A phenylalanine on a loop of the target, a C4-type zinc ribbon domain-containing protein, sat among side chains from all three complementarity-determining regions (CDRs) and the framework of a 123-residue nanobody. Nonpolar residues surrounded it, while a helix elsewhere in the site offered both acidic and basic groups.

The target sequence: MDPILEILIALGDIDAMIRDAESPEYKELGLTEDEDPIEKLKKLREECASKLPPNILKRYEKLKKKYGRGIAPVVGGICTNCFIHLPTSLVTRPDKNKKLETCPNCGIYVYWTK

The starting nanobody: ELQLVESGGGLVQAGGSLTVSCAASGFTSRIDLMGWSRQAPGKERELVAAISYEGIARYADTVKGRFTISRDNAKNTLYLQMNSLKPEDTAMYYCAAHTIVFIFGETIDELYWGQGTQVTVSG

Modelled complex:
């Protein structure tokens, strides 16, 4: 897997965890006051983001502002950010996850799961 | 195991309005992204609209200004209000959902589809 892609996936997972932790349902569960898991996630996010080239981080943040996420998995040949089938030429490539790729329809960063 | 059931499809005259809905059941975790895709006879399935858990909506260019997507996170129900309908909007409309679950340091991504509801625009 491309090292930059690996960092983007981790950043995407951290951002999704922060969104879950900040949701009304999660806040109703009564987070402990002594150790705020959201603050730990935010620190982890800063460390992760610092490992990205600035132009890639900037694009990720723009996508996250536009869509609520900066990266999305492809599941069963479908981009999970826009729910379209990707072209067969992309779905059948043997070099998946070996370089940064974007969805040709929505422009989000993508990675291949199955 | 999430199940998606669409309803509200039917026959409508051009220029008319219709609301389709999608009820999600069998799931207790958060549904991250929900959306509508459509497939007309002889065409590829295409995105119509998608909406994030936070309510960030987006639309295909062909439906912008005519369609409104919304979701009720408490009921796990997705809606598509379709106004100014055109014969070109005739298609099977499919509900989609993407779930993300974090378990024991692992991320589990699942994609779910409904069976579809037919929208036919005449006239």

All structures and binding effects here were predicted by a model, and none is an experimental finding. Residues are numbered sequentially along each chain, not by an antibody scheme. Each design was built on and compared with the parent sequence, meaning the best one up to that point, and its mutations were discarded unless stated otherwise.

Computed against the parent sequence, G35I was strongly negative for binding. Gly35 in CDR1 had only grazed the target's Phe83, and the variant could not be placed on the target with confidence. Glycine has no side chain, so a plausible reading is that it left room for the ring and isoleucine intruded on that space.

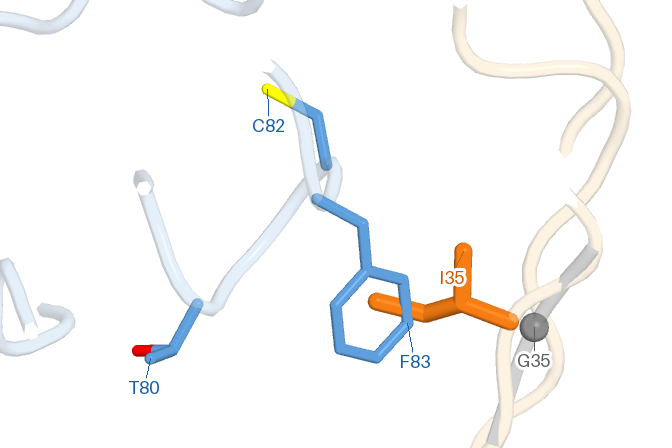
G35I laid onto the parent's pose near target Thr80, Cys82 and Phe83, with the old residue gray, the new one orange and target residues blue. Dashes in these pictures mark polar contacts in a single prediction; the description keeps to bonds found in a majority of the models.

The R30K+Y53L+R58G variant was predicted to be a weaker binder than the parent sequence. The binder's Arg30 had formed a salt bridge with target Asp20, its Tyr53 a hydrogen bond to Glu25, and its Arg58 another to the backbone of Asn81. No reliable pose emerged. Leucine and glycine cannot make side-chain hydrogen bonds, which may have contributed.

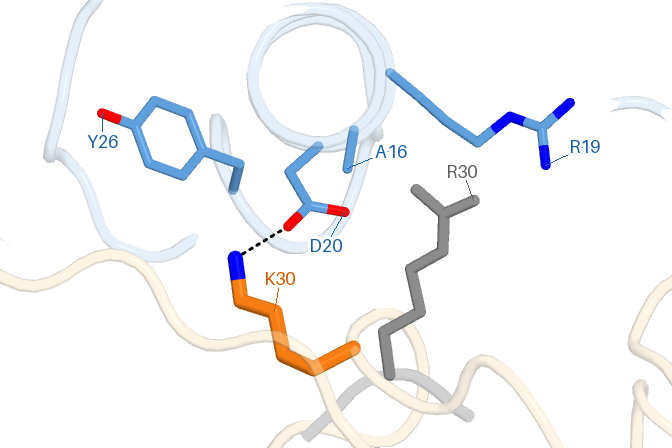
R30K beside target Ala16, Arg19, Asp20 and Tyr26.

Binding-wise, the L33D+E54K+T107I variant was modelled as impaired. In the parent, Leu33 packed against target Asn81 and Phe83, Glu54 paired with Arg19, and Thr107 hydrogen-bonded to Asp13. The new arrangement was uncertain, but a lysine facing arginine and a carboxylate beside an aromatic ring were both plausible liabilities.

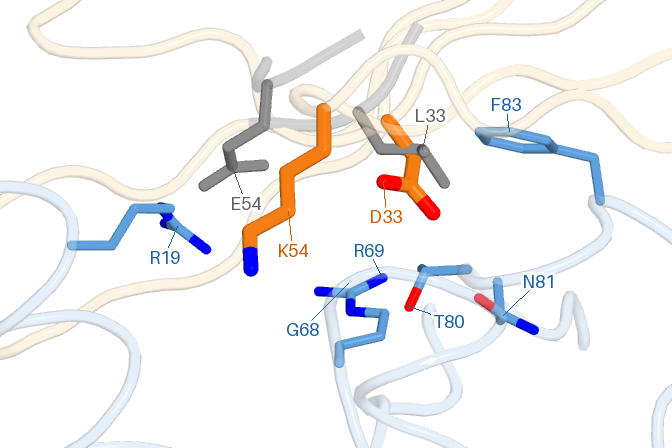
L33D and E54K with target Arg19, Arg69, Asn81 and Phe83.

For D32K+A97G+F102N, the predicted binding call was greatly weakened relative to the parent sequence. The binder's Asp32 had bridged target Arg19 and Arg69, its Ala97 had brushed Phe83, and its Phe102 had lain against Asp13, Ala16 and Met17. The variant found no dependable pose. Reversing a charge between two arginines was an obvious suspect, although losing the aromatic packing could also have mattered.

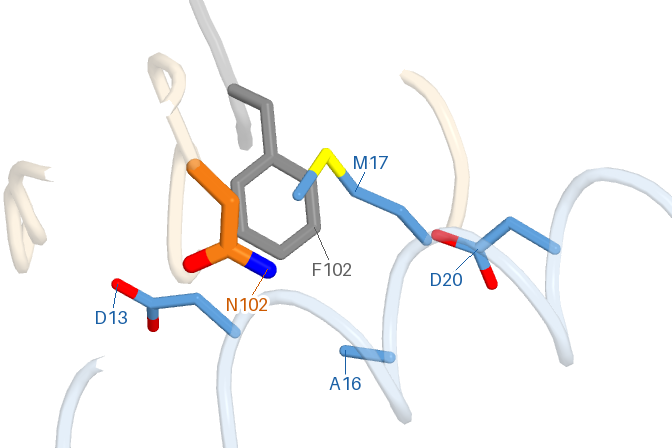
F102N beside target Asp13, Ala16, Met17 and Asp20.

The computed verdict on T107I alone was essentially unchanged binding. This CDR3 position traded a hydrogen bond to target Asp13 for packing against the same residue, while the binder's His98 lost its contact with Phe83. The hydrogen bond therefore seemed dispensable, and the earlier setback with L33D+E54K+T107I probably came from one or both of the other mutations.

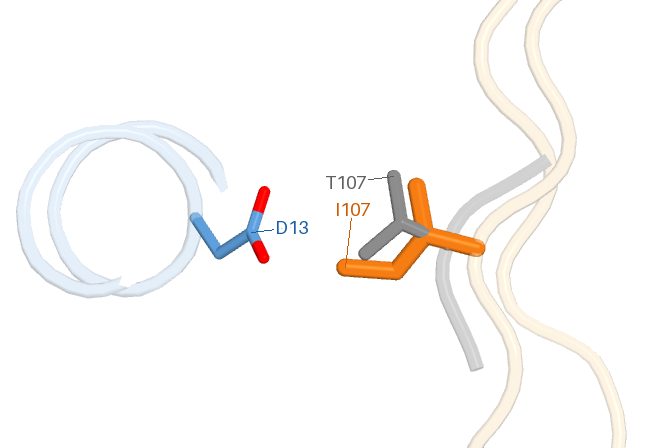
T107I next to target Asp13.

For binding to the target, R58Q+A96G+L111F was predicted to be neutral. The binder's Gln58 preserved the packing against target Tyr67 and the hydrogen bond to the Asn81 backbone, and also reached Cys82. Its Gly96 retained little contact with Phe83, and its Phe111 met Ile78 and Phe83 but not Val75. Elsewhere, binder Ser37 and Trp113 engaged target His85, while binder His98 let go of Arg69 and Pro73. Gains and losses may have cancelled.

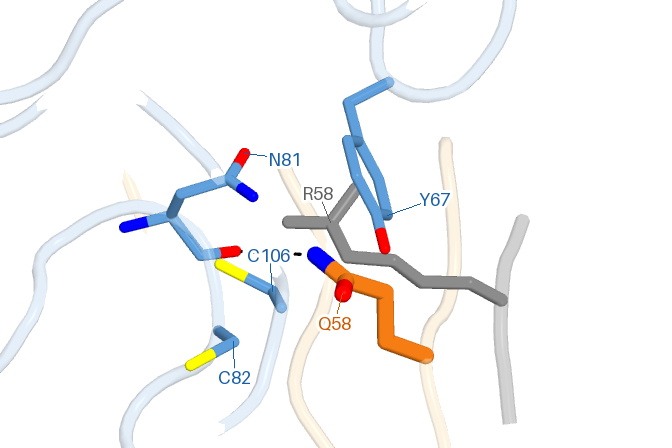
R58Q among target Tyr67, Asn81, Cys82 and Cys106.

Set against the parent sequence, R30P+A97L+H98D was computed to be sharply negative for binding. His98 in CDR3 had hydrogen-bonded to target Arg69 and nestled against Pro73, Thr80 and Phe83. With no trustworthy pose, the causes could only be guessed: a charge in that partly nonpolar patch, extra bulk at binder position 97, or the loss of Arg30's salt bridge to target Asp20.

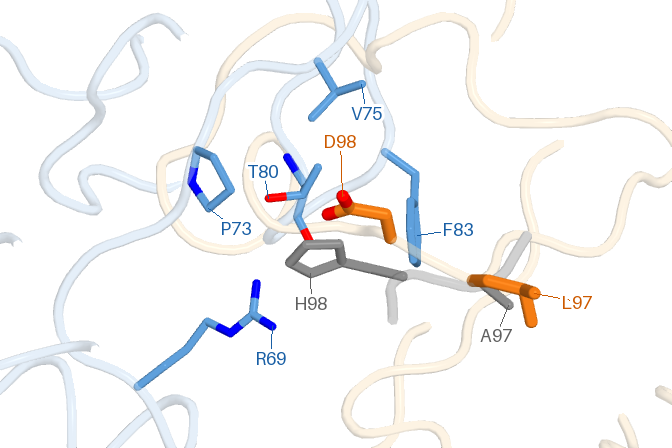
H98D and A97L laid onto the parent's pose, with target Arg69, Pro73, Thr80 and Phe83.

The H98M variant was a much weaker predicted binder than the parent sequence. It could not be positioned reliably, and here the histidine was the only residue changed. Methionine can pack well but lacks the flat ring and its hydrogen-bonding nitrogens, which suggested that hydrophobicity alone was insufficient between target Arg69 and Pro73.

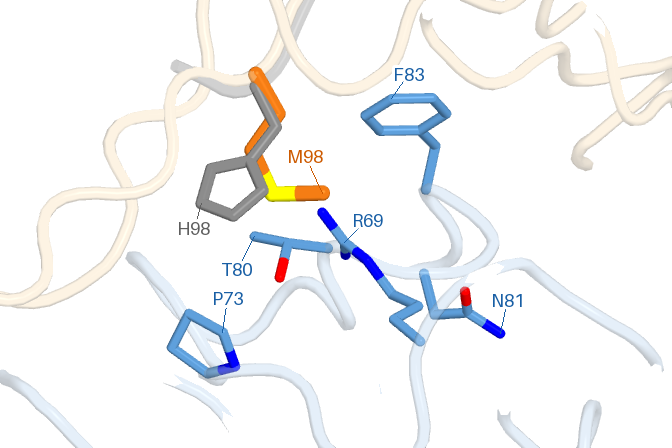
H98M overlaid on the parent's pose near target Arg69, Pro73, Thr80 and Phe83.

In modelled binding, the E54V variant was severely impaired. Glu54 in CDR2 had both rested against target Arg19 and formed a salt bridge with it, and the valine design had no settled pose. Since lysine here had also been part of a losing design, the negative charge was probably what suited this position.

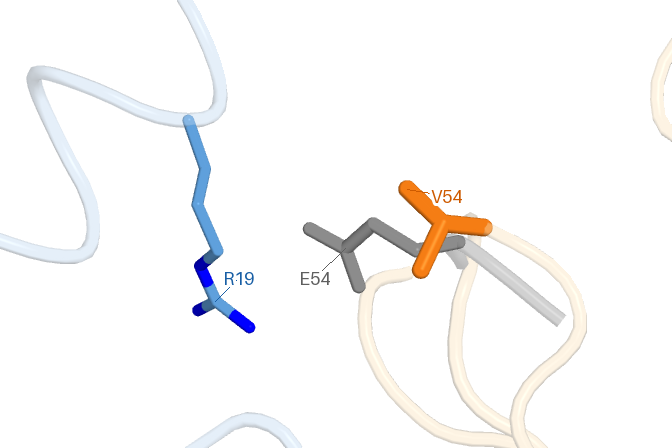
E54V superimposed on the parent's pose beside target Arg19.

The call on L111I was weakened binding, as predicted relative to the parent sequence. Leu111 in CDR3 had fitted against target Val75, Ile78 and Phe83, whereas its isomer yielded no convincing complex. The two are similarly hydrophobic, so shape may have mattered, but the contacts did not explain the loss.

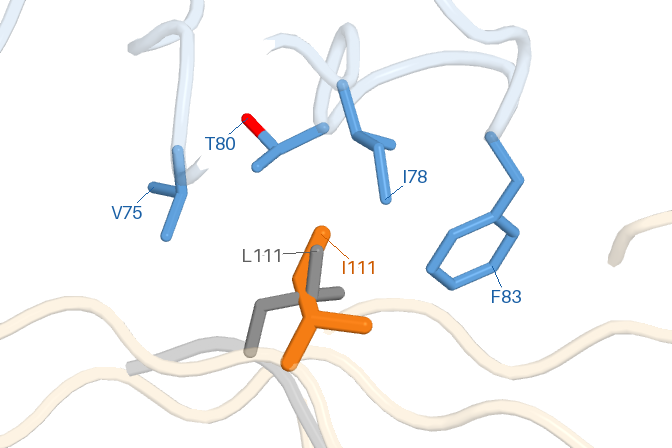
L111I with target Val75, Ile78, Thr80 and Phe83.

The verdict on R58S+A96L+L111M was greatly reduced binding in the prediction. The binder's Ala96 and Leu111 had both touched target Phe83, and its Arg58 had spanned Tyr67 and Asn81. The variant's placement was unresolved. Leucine at position 96 might have crowded the ring, as suspected for G35I, but it was never tested alone.

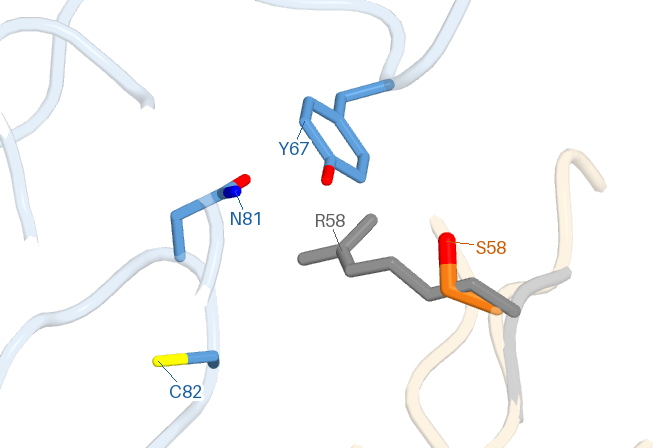
R58S laid onto the parent's pose near target Tyr67, Asn81 and Cys82.

For target binding, L33W+A50Y+H98Q was modelled as highly detrimental. All three original side chains had pressed against target Phe83, and no credible pose survived their replacement. Two large aromatics may have overfilled the space around it, while losing the histidine could have been costly in itself.

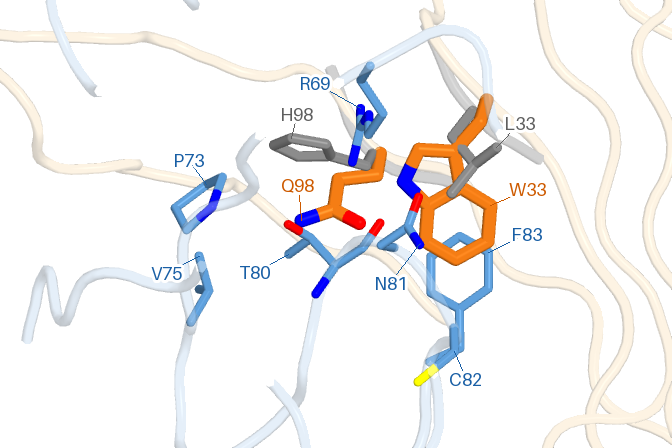
H98Q and L33W overlaid on the parent's pose, with target Arg69, Pro73, Asn81 and Phe83.

Computed against the parent sequence, I56P+R58N+A97E was heavily negative for binding. Ile56 and Arg58 in CDR2 had both leaned on target Tyr67, and the variant's contacts could not be established. Proline may have distorted the loop, or glutamate may have put a charge too near target Phe83.

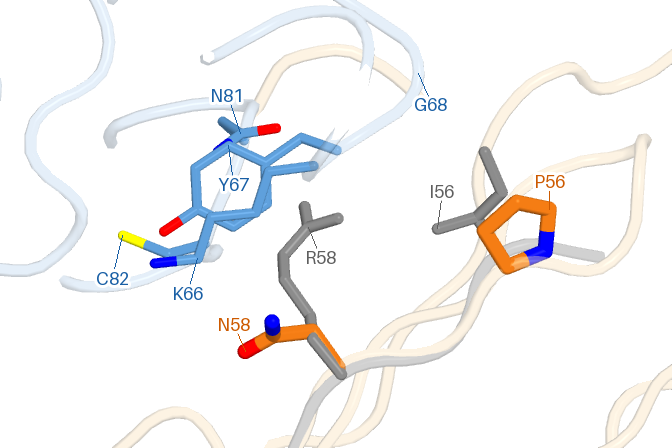
R58N and I56P superimposed on the parent's pose near target Lys66, Tyr67, Gly68 and Asn81.

The L33K variant was predicted to be a far stronger binder than the parent sequence, and it became the new parent. Lys33 in CDR1 kept leucine's packing against target Asn81 and Phe83 and added hydrogen bonds to Asn81 and the backbone of Tyr67. Lysine is a hydrocarbon chain tipped with an amine, so it could plausibly serve a nonpolar surface and the acceptors beyond it at once. That apparently outweighed lost packing of binder Arg30 on target Arg19 and of binder His98 on Phe83, as well as a new closeness between binder Arg58 and the similarly charged target Lys66.

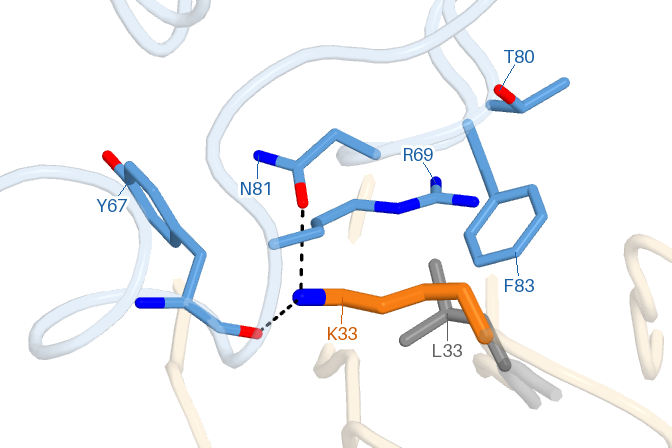
L33K among target Tyr67, Arg69, Thr80, Asn81 and Phe83.

Binding-wise, the S52D variant was predicted to be badly impaired. Ser52 in CDR2 had made only glancing contact with target Tyr67 and Gly68, yet the aspartate design could not be placed with any certainty. A lightly touching residue may still occupy a spot with little tolerance for added size or charge.

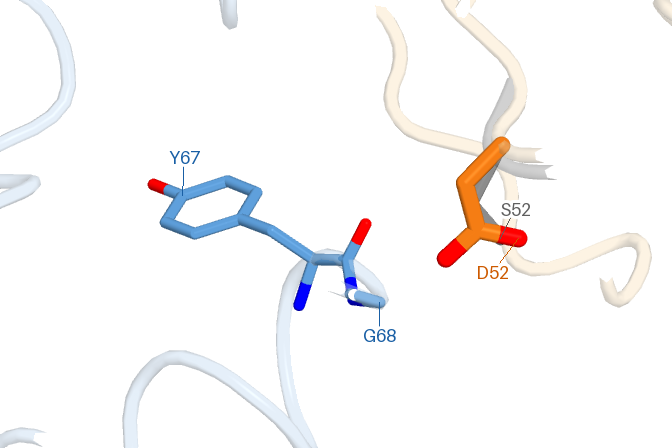
S52D laid onto the parent's pose beside target Tyr67 and Gly68.

For S52W+F102I+L111I, the computed call was binding much weakened relative to the parent sequence. No well-defined complex resulted. Tryptophan may not have fitted beside target Tyr67 and Gly68, F102I removed a ring from the target helix, and L111I had already been unfavorable alone, so the blame could not be apportioned.

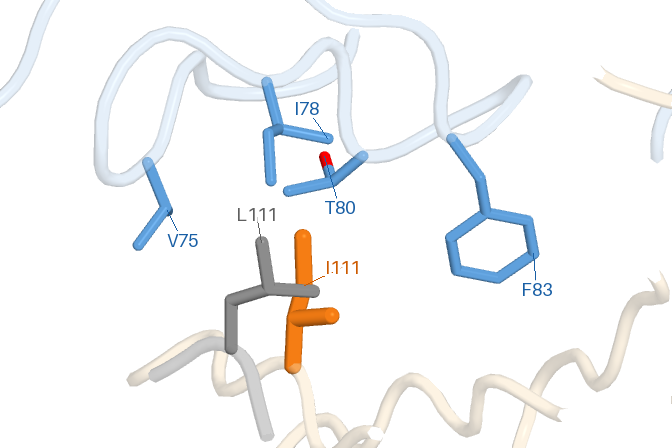
L111I near target Val75, Ile78, Thr80 and Phe83.

The predicted verdict on Y53R+I100R+L111V was improved binding, and all three mutations joined L33K in the parent sequence. Ile100 in CDR3 had had no consistent partner, but Arg100 formed a salt bridge with target Asp13 and a hydrogen bond to target Tyr111. The binder's Tyr53, by then resting against Arg19 and Ser23, gave way to an arginine that paired with target Asp20 despite lying near Arg19. Its Val111 kept leucine's hydrophobic partners. Meanwhile, binder Arg30 released Asp20, binder Ala50 left Phe83, and binder His98 regained that ring. The new polar contacts offered a likely explanation, though no mutation was isolated.

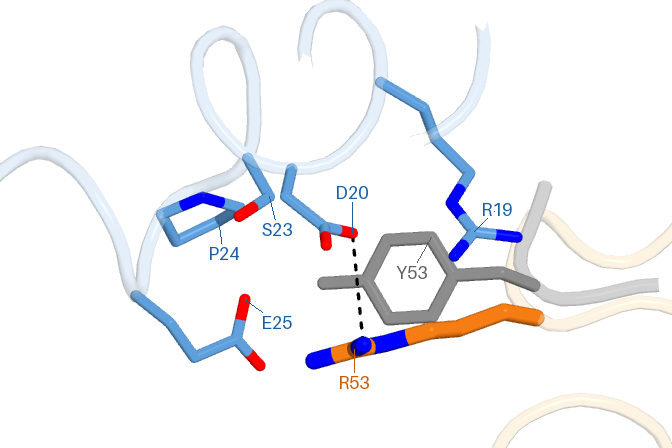
Y53R with target Arg19, Asp20, Ser23 and Glu25.

For binding to the target, D32W+M34I+H98N was computed to be very detrimental. The design removed the carboxylate that paired with target Arg19 and Arg69, along with the histidine that also bonded to Arg69, and its pose was indeterminate. The binder's Met34 had scarcely reached Phe83, making the other two changes the likelier causes.

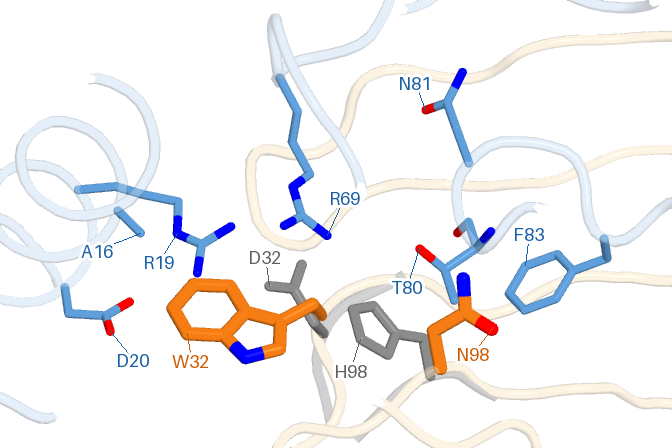
H98N and D32W overlaid on the parent's pose, with target Arg19, Arg69, Thr80 and Phe83.

Compared with the parent sequence, R58N+E106R+I108V was computed to be positive for binding, and the mutations were kept. The binder's Arg58 had packed against target Lys66 and Tyr67 and hydrogen-bonded to the Lys66 backbone. Asn58 retained only Tyr67, while neighboring Ile56 gained contact with target Gly68. CDR3 positions 106 and 108 had no persistent target contact before or after. Removing a positive charge near Lys66 may have helped, but the contacts did not clearly account for the gain.

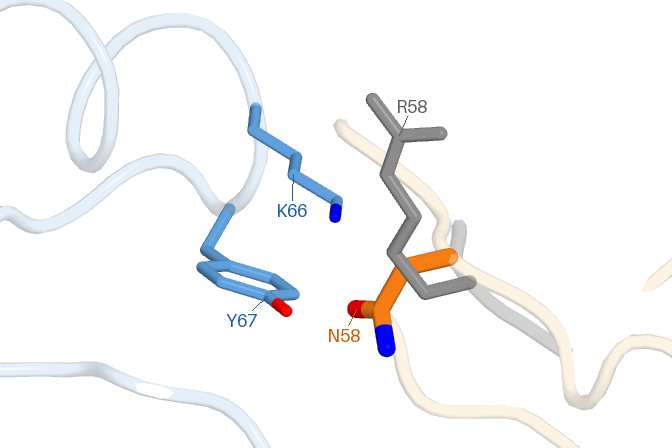
R58N beside target Lys66 and Tyr67.

That design was the best overall, carrying L33K+Y53R+R58N+I100R+E106R+I108V+L111V. Its interface was modelled with confidence, and its predicted binding was far better than that of the starting nanobody.

The final sequence: ELQLVESGGGLVQAGGSLTVSCAASGFTSRIDKMGWSRQAPGKERELVAAISREGIANYADTVKGRFTISRDNAKNTLYLQMNSLKPEDTAMYYCAAHTRVFIFGRTVDEVYWGQGTQVTVSG

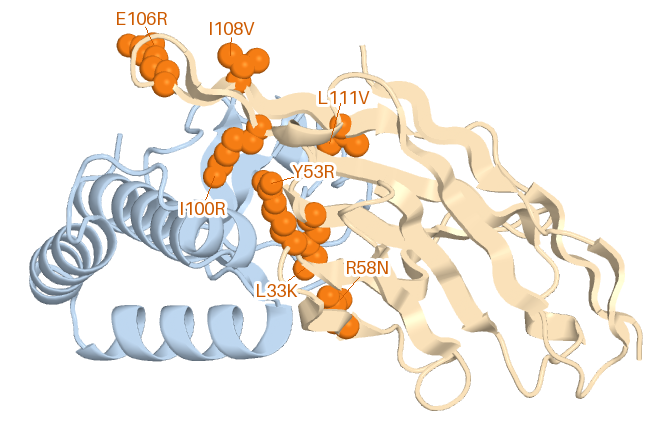
The whole final complex, with the target pale blue, the binder pale orange and the side chains that differ from the start as orange spheres.

Taken together, the predictions favored a close but uncrowded enclosure for target Phe83, made from the binder's Lys33, Ala96, His98, Val111 and Trp113, with glycine at position 35. Lys33 gave the clearest gain, apparently by combining packing with hydrogen bonds. Binder position 111 held a nonpolar residue throughout, but followed no simple rule: isoleucine alone was unfavorable, whereas valine was part of an improvement.

Around that core, the predictions favored complementary polar groups on the binder: acids at positions 32 and 54 facing target Arg19, Asp32 and His98 engaging Arg69, and Arg100 reaching target Asp13 and Tyr111. Single mutations supported Glu54 and His98, while the case for Asp32 and Arg100 rested on contacts and combined changes. Arg53 was less certain, since in the final model it simply packed against target Arg19. Ile56 and a polar residue at position 58 covered target Tyr67. The changes to avoid, by these predictions, were bulk at binder position 35, an acid or probably a large ring in place of Ser52, replacement of His98, and removal or reversal of the negative charges facing the target's arginines.